# Reading an antibody's interface with a glutaredoxin, swap by swap

The target is a glutaredoxin from Sedimenticola, and the binder is an antibody Fv. All structures and binding effects here come from computed predictions rather than measurements.

Target sequence: MQIELFSSPGCGRCGETAALLEELVLDLDRADIHWRLVDVIEELDYAVALGVLATPAIAIGGRLVHTGAPGRRRLRELIEEAGDG

Starting design: VH: EVQLLESGGGLVQPGGSLRLSCAASGFTFSNYEMNWVRQAPGKGLEWVSSISGYRGTTYYADSLKGRFTISRDNSKNTLYLQMNSLRAEDTAVYYCARQGLLSLYIWGQGTLVTVSS VL: QSVLTQPPSASGTPGQRVTISCTGTSSDVDRYGAVSWYQQLPGTAPKLLIYGNSRRPSGVPNRFSGSKSGTSASLAISGLRSEDFADYYCGTLDIYTQRFVFGGGTRLEIK

Backbone model:
């Protein structure tokens, strides 16, 4: 499972979202979860292809699943829903 | 067991070049962003460069941009640092580090580069 | 350029508590995702001590704790022991530039 956090310069909530994602991924302790930061400026074509319109945004398995900064409960749900299929 | 082992350090004259290697084992190398961090004798840690596992995107410390090139060969589980136009201030122990998420979780033992006439 | 400032030294006696600060500029600490702390024993490679501002990796004793407030982060070490003599570095990833930065390091001496 690949989790991608889209960020950009001037994103006020990207830092807290990244910290929350790190905490959740480590708490889940699953060897099959991998994540990366995506700089929208460096990977603009990819971000546009996924429909990223604002940052932070989260893609799981190559699909955009959330725009904006989710709360802890919502982010956990998104990760668990992606694992179920 | 997760291990990182740096090699390729040694004595080189100013203006010379070296290529450092970091052999990785015990994990799926291509899944992880990899880093070089250096430490001059008696000094603190200085981040040098990183390369992503997924796309091979590279990042460099501003002071080193243009002289050093980070690369990886995922088929050989090896990280590289090509260092050109070396200067005395590049003398340091060079560490290979595996990035977890936002932190450097696993460190190698380092390889010493000495730049001296 | 991002800068993380640590005191160059700290000291304590066995059994006591010490706190090491790590302070960024106002935009640096607010920009960063999380502060991590690294311990470097004499003659050895650094190792991760704290991640995610306050979390401990497996094998790190709970007498090490981390916190972050505003532009400042702190490592606290309680119940000081002679083996805690080391250099301690804070670090963070700037998530906008994906460049890592370390503090200048703090040498902790145990009396």
């Amino acid at each position: 499972m690949q989790i991608e956090l889209f960020s950009s310069p001037g994103c006020g909530r990207c830092g807290e979202t990244a910290a929350l994602l790190e905490e959740l991924v480590l708490d889940l302790d699953r060897a099959d979860i991998h994540w990366r930061l995506v700089d929208v400026i460096e990977e603009l074509d990819y971000a546009v292809a996924l429909g990223v319109l604002a940052t932070p945004a989260i893609a799981i398995g190559g699909r955009l699943v959330h725009t904006g900064a989710p709360g802890r409960r919502r982010l956990r749900e998104l990760i668990e829903e992606a694992g179920d299929g | 067991e997760v291990q990182l082992l740096e090699s390729g350090g040694g004595l080189v004259q100013p203006g010379g070049s070296l290529r450092l290697s970091c052999a990785a084992s015990g994990f799926t190398f291509s899944n992880y962003e990899m880093n070089w961090v250096r430490q001059a004798p008696g000094k603190g840690l200085e981040w040098v460069s990183s390369i992503s596992g997924y796309r091979g995107t590279t990042y460099y410390a501003d002071s080193l941009k243009g002289r050093f090139t980070i690369s990886r060969d995922n088929s050989k589980n090896t990280l590289y640092l090509q260092m050109n136009s070396l200067r005395a201030e590049d003398t340091a122990v060079y560490y290979c580090a595996r990035q977890g998420l936002l932190s450097l979780y696993i460190w190698g033992q380092g390889t010493l580069v000495t730049v001296s006439s | 350029q991002s800068v993380l400032t640590q005191p160059p030294s700290a000291s304590g006696t066995p059994g006591q508590r010490v706190t090491i600060s790590c302070t960024g500029t106002s935009s640096d600490v607010d920009r960063y995702g999380a502060v991590s702390w690294y311990q470097q024993l004499p003659g050895t490679a650094p190792k991760l001590l704290i991640y995610g501002n306050s979390r401990r990796p497996s094998g790190v004793p709970n007498r090490f704790s981390g916190s972050k407030s505003g532009t400042s982060a702190s490592l606290a070490i309680s119940g000081l022991r002679s083996e805690d003599f080391a250099d301690y570095y804070c670090g963070t990833l700037d998530i906008y530039t994906q460049r890592f930065v370390f503090g200048g390091g703090t040498r902790l001496e145990i009396k």

Numbering runs sequentially along each chain, not by an antibody scheme.

In the starting model, heavy-chain CDR-H2 sits by target Arg36 and Glu43, while CDR-H3 lies against Trp35 and the helix carrying Glu22. Light-chain CDR-L2 pairs with target Glu23 and Asp27, and CDR-L3 reaches Leu37 and the stretch from Ser8 to Gly15. Each design is compared with the template, the best design so far.

## Design 1

Q: With heavy-chain Ser103→Asn and light-chain Gly52→Glu, is binding predicted to be tighter than the template's?

A: No, far less tight. Both original residues graze target Glu22, and the variant has no reliable pose. A new glutamate could repel this acidic helix, and either larger side chain might crowd it, but the effects can't be separated.

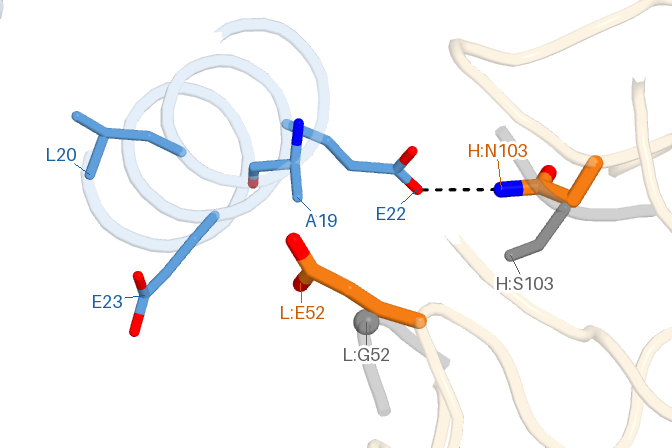
Light-chain Gly52→Glu and heavy-chain Ser103→Asn near target Glu22 and Glu23, with old side chains gray, new ones orange and target residues blue. The close-ups each come from a single predicted structure, whose polar contacts are dashed; the text goes by what most predictions agree on, which may be fewer bonds.

## Design 2

Q: Do heavy-chain Leu102→Phe and light-chain Arg55→Lys sacrifice predicted binding strength?

A: Yes, a great deal. Heavy-chain Leu102 nestles among target Ala18, Ala19, Glu22 and Trp35, while light-chain Arg55 forms salt bridges with Glu23 and Asp27. The variant can't be placed confidently. Phenylalanine may be too bulky, or lysine may bridge the acids less well than arginine's broad tip.

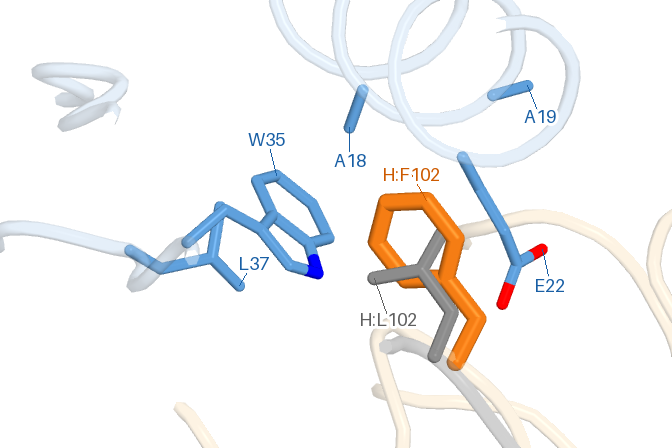
Heavy-chain Leu102→Phe, laid onto the earlier pose, near target Ala18, Ala19, Glu22 and Trp35.

## Design 3

Q: What would you expect from heavy-chain Ser52→Asp and Tyr54→Phe with light-chain Gln98→Asn?

A: Expect stronger binding, probably. Heavy-chain Ser52 has no steady contact, whereas Asp52 forms a salt bridge with target Arg36, despite lying near Glu43. Heavy-chain Phe54 keeps tyrosine's contact with Arg36 and adds Glu4 and Tyr46. Light-chain Asn98 turns a glancing touch into a hydrogen bond with the target's Leu37 backbone.

Any of these could contribute, and together they outweigh light-chain Tyr96 losing target Cys11. All three swaps enter the template.

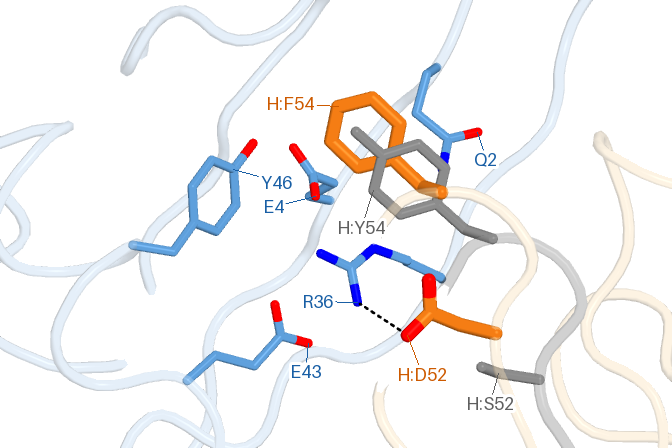
Heavy-chain Tyr54→Phe and Ser52→Asp near target Glu4, Arg36, Glu43 and Tyr46.

## Design 4

Q: In your view, does the lone reversal heavy-chain Asp52→Ser make the modelled binder stick better?

A: No, predicted binding is much worse. The salt bridge to target Arg36 disappears, and heavy-chain Phe54 loses Glu4. This isolates Asp52 as important to the template, probably because it meets Arg36 with an opposite charge and helps position the loop.

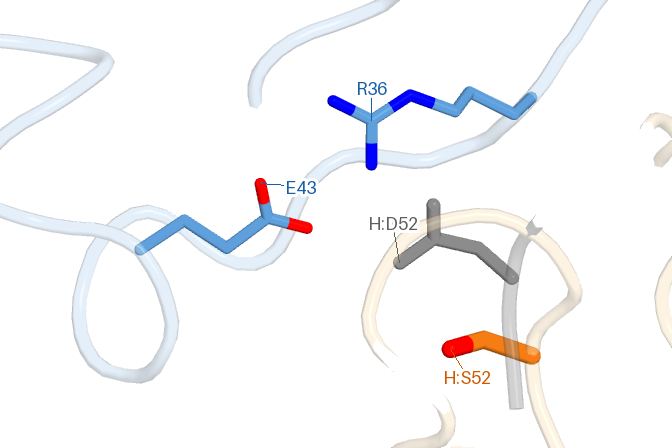
Heavy-chain Asp52→Ser near target Arg36 and Glu43.

## Design 5

Q: What happens to predicted affinity with light-chain Tyr32→His, Gly52→Tyr and Tyr96→Phe?

A: It falls sharply. In the template, light-chain Tyr32 brushes target Gly15, Gly52 skims Glu22, and Tyr96 rests on Pro9 and Gly10. No dependable pose emerges for the variant. Both designs that enlarge light-chain Gly52 fare badly, hinting at limited room, though both carry other swaps.

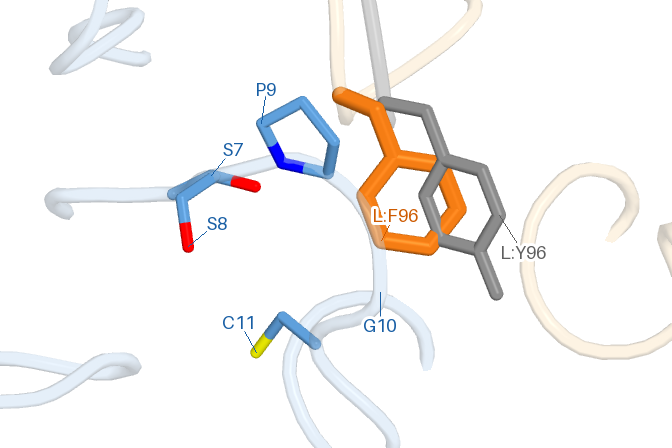
Light-chain Tyr96→Phe beside the target stretch from Ser7 to Cys11.

## Design 6

Q: Is the heavy-chain Arg55→Tyr variant predicted to bind more tightly than the template?

A: No, much less tightly. This arginine forms salt bridges with target Glu43 and Asp45 and leans on Tyr46, though it also sits near the like-charged Arg36. With tyrosine, the pose becomes uncertain. Pairing with the acids apparently matters more than relieving that repulsion.

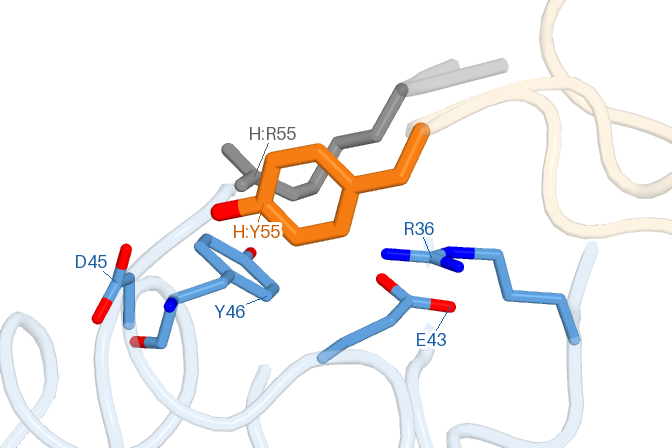
Heavy-chain Arg55→Tyr among target Arg36, Glu43, Asp45 and Tyr46.

## Design 7

Q: Do heavy-chain Phe54→Tyr and light-chain Tyr96→Phe cost any predicted strength?

A: Yes, the loss is large. Heavy-chain Tyr54 keeps target Arg36 but gives up Glu4 and Tyr46, and nearby Thr57 loses its hydrogen bond to Glu43. Light-chain Phe96 shifts from target Pro9 and Gly10 to Ser8 and Pro9. One ring gains a hydroxyl and the other loses one, and either change could be responsible.

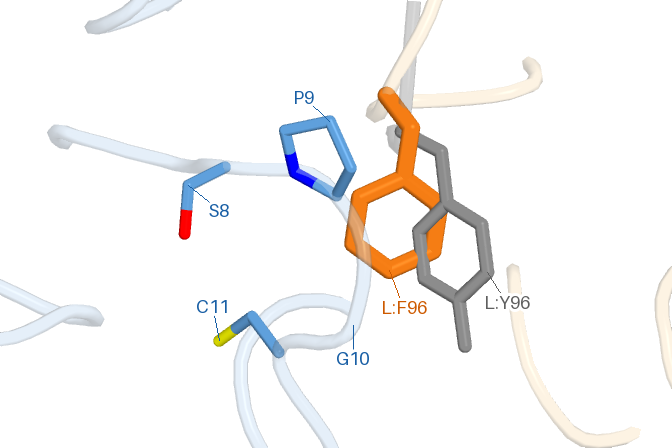
Light-chain Tyr96→Phe near target Ser8, Pro9, Gly10 and Cys11.

## Design 8

Q: What should we expect if heavy-chain Asp52→Tyr is applied?

A: Expect far weaker binding. The charge that pairs with target Arg36 is gone, and the model finds no convincing pose. Small serine and large tyrosine both do poorly here, which points to lost charge as the shared cause.

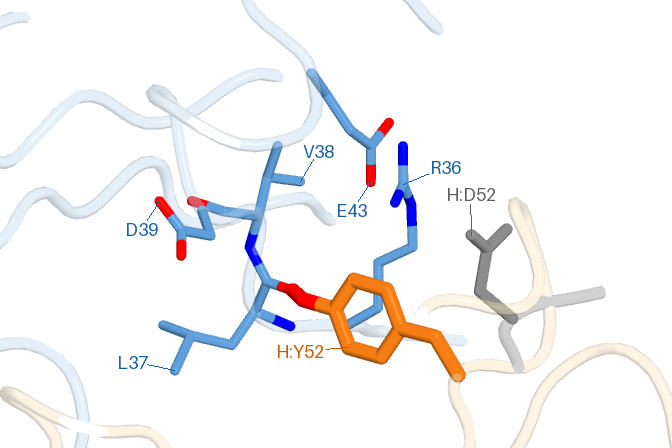
Heavy-chain Asp52→Tyr near target Arg36, Asp39 and Glu43.

## Design 9

Q: Would you say heavy-chain Thr57→Ala with light-chain Ile95→Thr helps the binder stick?

A: Yes, predicted binding improves. Heavy-chain Ala57 still touches target Glu43 but loses threonine's hydrogen bond. Heavy-chain Tyr59 now bonds to Glu43 and the Asp39 backbone, so the smaller neighbor may let it settle in.

Light-chain Thr95 keeps isoleucine's contacts with target Cys14, Gly15 and Leu37, plus the backbone hydrogen bond to Ser7. Neither swap is tested alone, and both join the template.

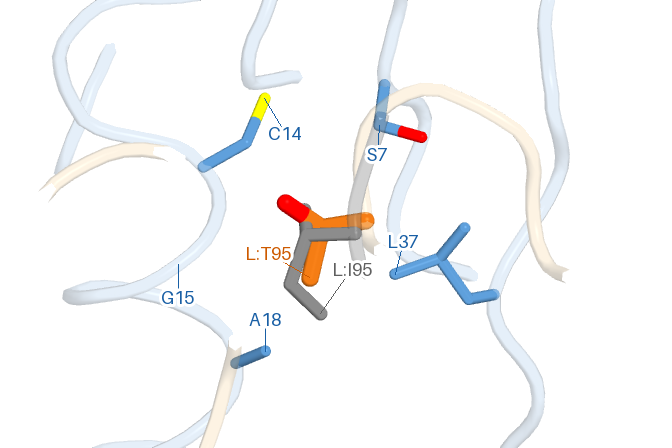
Light-chain Ile95→Thr near target Ser7, Cys14, Gly15 and Leu37.

## Design 10

Q: How does computed affinity respond to heavy-chain Tyr59→Leu?

A: It drops steeply. Tyrosine lies across target Asp39, Glu42 and Glu43, hydrogen bonding to Glu43 and the Asp39 backbone. The leucine variant has no trustworthy pose. A shorter, purely greasy side chain can't make those bonds and probably suits this acidic patch poorly.

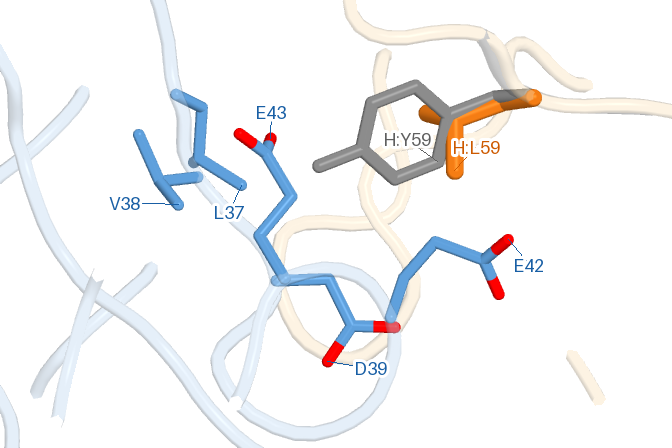
Heavy-chain Tyr59→Leu, laid onto the earlier pose, near target Asp39, Glu42 and Glu43.

## Design 11

Q: Do heavy-chain Tyr59→Val and light-chain Tyr96→Gln give tighter predicted binding than the template?

A: No, far looser, and the pose is unresolved. Valine, like leucine, lacks the reach and hydroxyl that heavy-chain Tyr59 offers target Asp39 and Glu43, which could suffice to explain the loss. Glutamine also removes the light-chain ring covering target Pro9, Gly10 and Cys11, at an unknown cost.

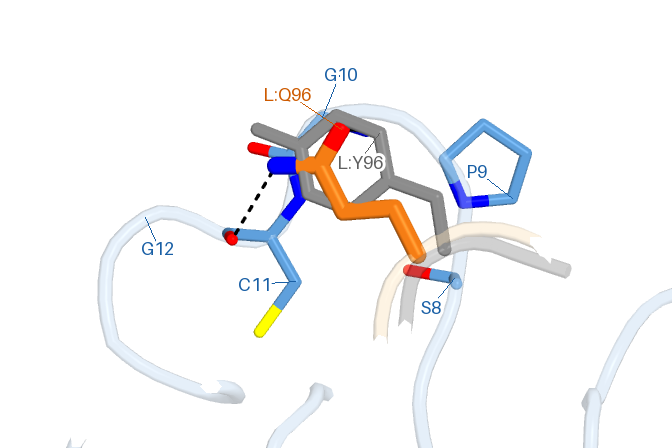
Light-chain Tyr96→Gln beside the target loop from Ser8 to Gly12.

## Design 12

Q: Does light-chain Thr97→Ser sacrifice binding strength in the model?

A: No, predicted strength is about the same. Either residue only grazes target Asp39, so threonine's extra methyl group seems to do little. The template keeps Thr97.

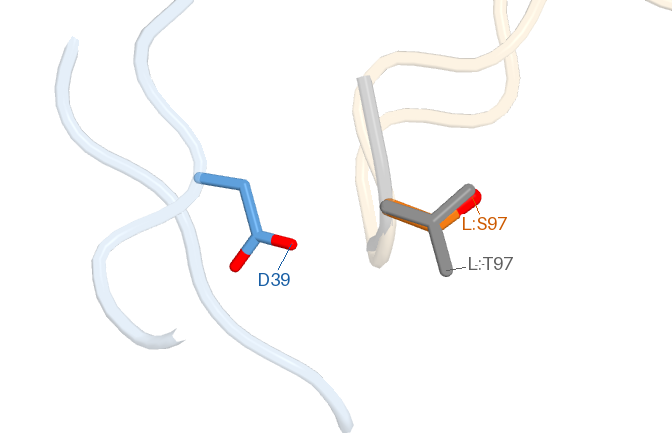
Light-chain Thr97→Ser near target Asp39.

## Design 13

Q: What would you expect from heavy-chain Phe54→Ser?

A: Expect weaker binding, likely. The ring now rests against target Gln2 and Glu4, whereas serine only brushes Gln2 and Arg36. Heavy-chain Tyr59 also loses some contact with Glu43. Serine is probably too short to engage this strand well, and Phe54 stays.

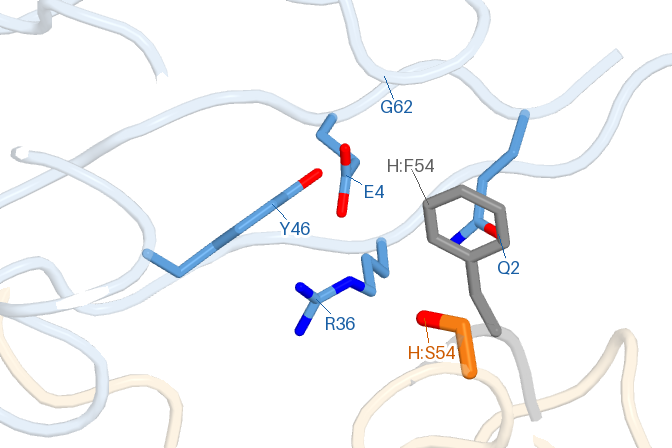
Heavy-chain Phe54→Ser near target Gln2, Glu4 and Arg36.

## Design 14

Q: Do you think heavy-chain Asp52→Glu with light-chain Leu93→Phe makes the binder hold on better?

A: No, predicted binding is far worse, with no clear pose. Glutamate keeps the charge that pairs with target Arg36, but its extra length may misplace it. Alternatively, phenylalanine may crowd target Leu37, which light-chain Leu93 touches. The pair leaves the cause open.

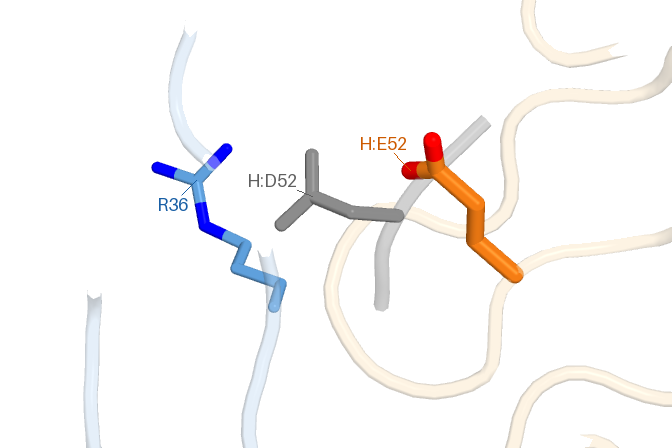
Heavy-chain Asp52→Glu near target Arg36.

## Design 15

Q: What happens to predicted affinity when heavy-chain Leu101→Gly is introduced?

A: It rises. Leucine contacts target Glu22, Val25, Leu26 and Trp35, while glycine just skims Glu22 and Trp35. Light-chain Thr95 also loses target Cys14. The contacts don't explain the gain, though glycine might ease strain in CDR-H3. Gly101 goes into the template.

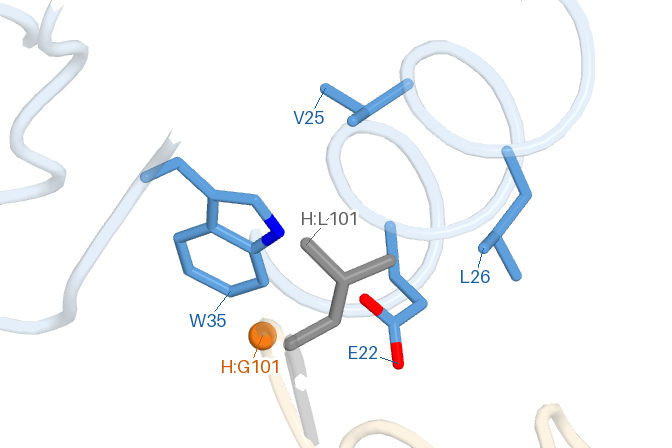
Heavy-chain Leu101→Gly near target Glu22, Val25, Leu26 and Trp35.

## Design 16

Q: With heavy-chain Tyr32→Arg and Phe54→Asn, is modelled binding tighter than the template's?

A: No, about as tight. Heavy-chain Arg32 lies against target His34, as tyrosine does. Asn54 trades the ring's contacts with target Gln2, Glu4 and Gly62 for a hydrogen bond to Gln2, and heavy-chain Asp52 gains one to Gln2 too. These bonds may compensate in a way serine doesn't, although Arg32 could also contribute. The template is unchanged.

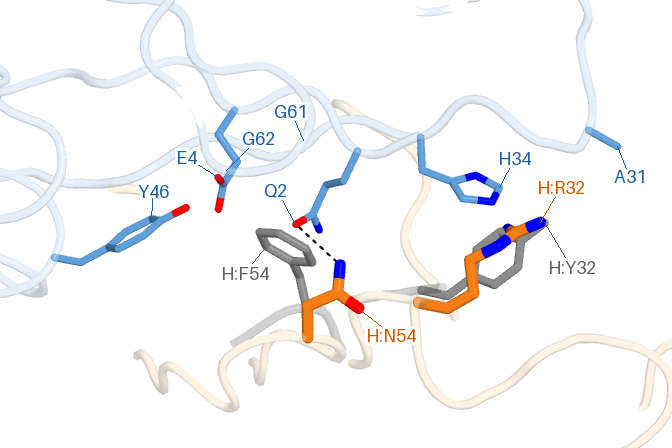
Heavy-chain Phe54→Asn and Tyr32→Arg near target Gln2, Glu4, His34 and Gly62.

## Design 17

Q: Do heavy-chain Tyr32→Ala and Arg55→Tyr, with light-chain Asp30→Ile, give up predicted strength?

A: Yes, heavily, and the variant can't be positioned reliably. In the template, heavy-chain Tyr32 touches target His34 and Arg55 pairs with Glu43. Light-chain Asp30 sits against target Gly12 and shares a backbone hydrogen bond with Gly15. Arg55→Tyr is already damaging alone, so we learn little about the other swaps.

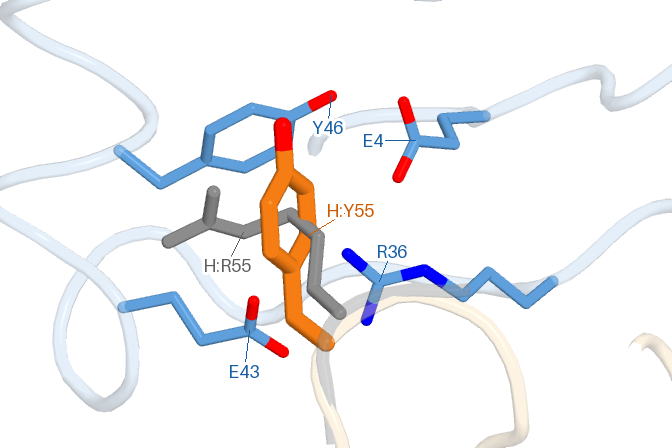
Heavy-chain Arg55→Tyr near target Glu4, Arg36, Glu43 and Tyr46.

## The final design and what this target wants

Design 15 is the best overall, predicted to bind far better than the start and with a confidently modelled interface. It carries heavy-chain Ser52→Asp, Tyr54→Phe, Thr57→Ala and Leu101→Gly, plus light-chain Ile95→Thr and Gln98→Asn.

Final design: VH: EVQLLESGGGLVQPGGSLRLSCAASGFTFSNYEMNWVRQAPGKGLEWVSSIDGFRGATYYADSLKGRFTISRDNSKNTLYLQMNSLRAEDTAVYYCARQGGLSLYIWGQGTLVTVSS VL: QSVLTQPPSASGTPGQRVTISCTGTSSDVDRYGAVSWYQQLPGTAPKLLIYGNSRRPSGVPNRFSGSKSGTSASLAISGLRSEDFADYYCGTLDTYTNRFVFGGGTRLEIK

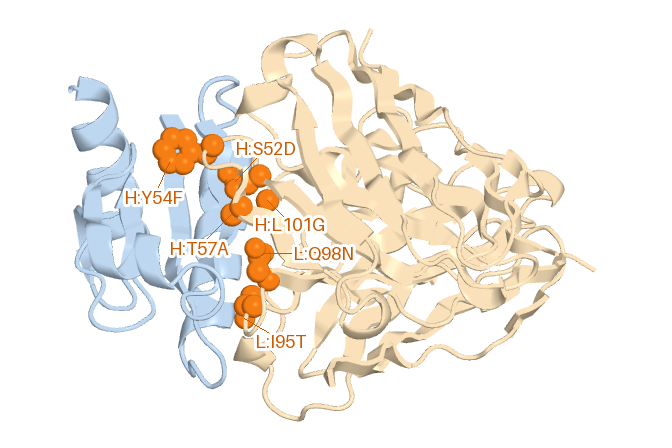
The final complex, with the target pale blue, the binder pale orange and side chains that differ from the start as orange spheres.

The predictions most clearly favor a CDR-H2 that matches the target's charges and polar groups. Heavy-chain Asp52 supplies a short acid for target Arg36, Arg55 a positive charge for Glu43, and Tyr59 a hydrogen-bonding ring for the patch from Asp39 to Glu43. Heavy-chain position 54 does well with phenylalanine against target Gln2 and Glu4, and asparagine may substitute. Glycine is favored over leucine at heavy-chain 101.

With less direct evidence, the models favor keeping heavy-chain Leu102 against target Trp35, light-chain Arg55 paired with Asp27, and light-chain Tyr96 over Pro9 and Gly10. Heavy-chain Ala57 and light-chain Thr95 and Asn98 come from winning combinations, so their separate worth is unknown.

The predictions argue against neutralizing heavy-chain 52 or 55, putting an aliphatic residue at 59, or shrinking 54 to serine. More tentatively, they discourage added bulk at heavy-chain 102 and light-chain 52, beside the target's Glu22 helix.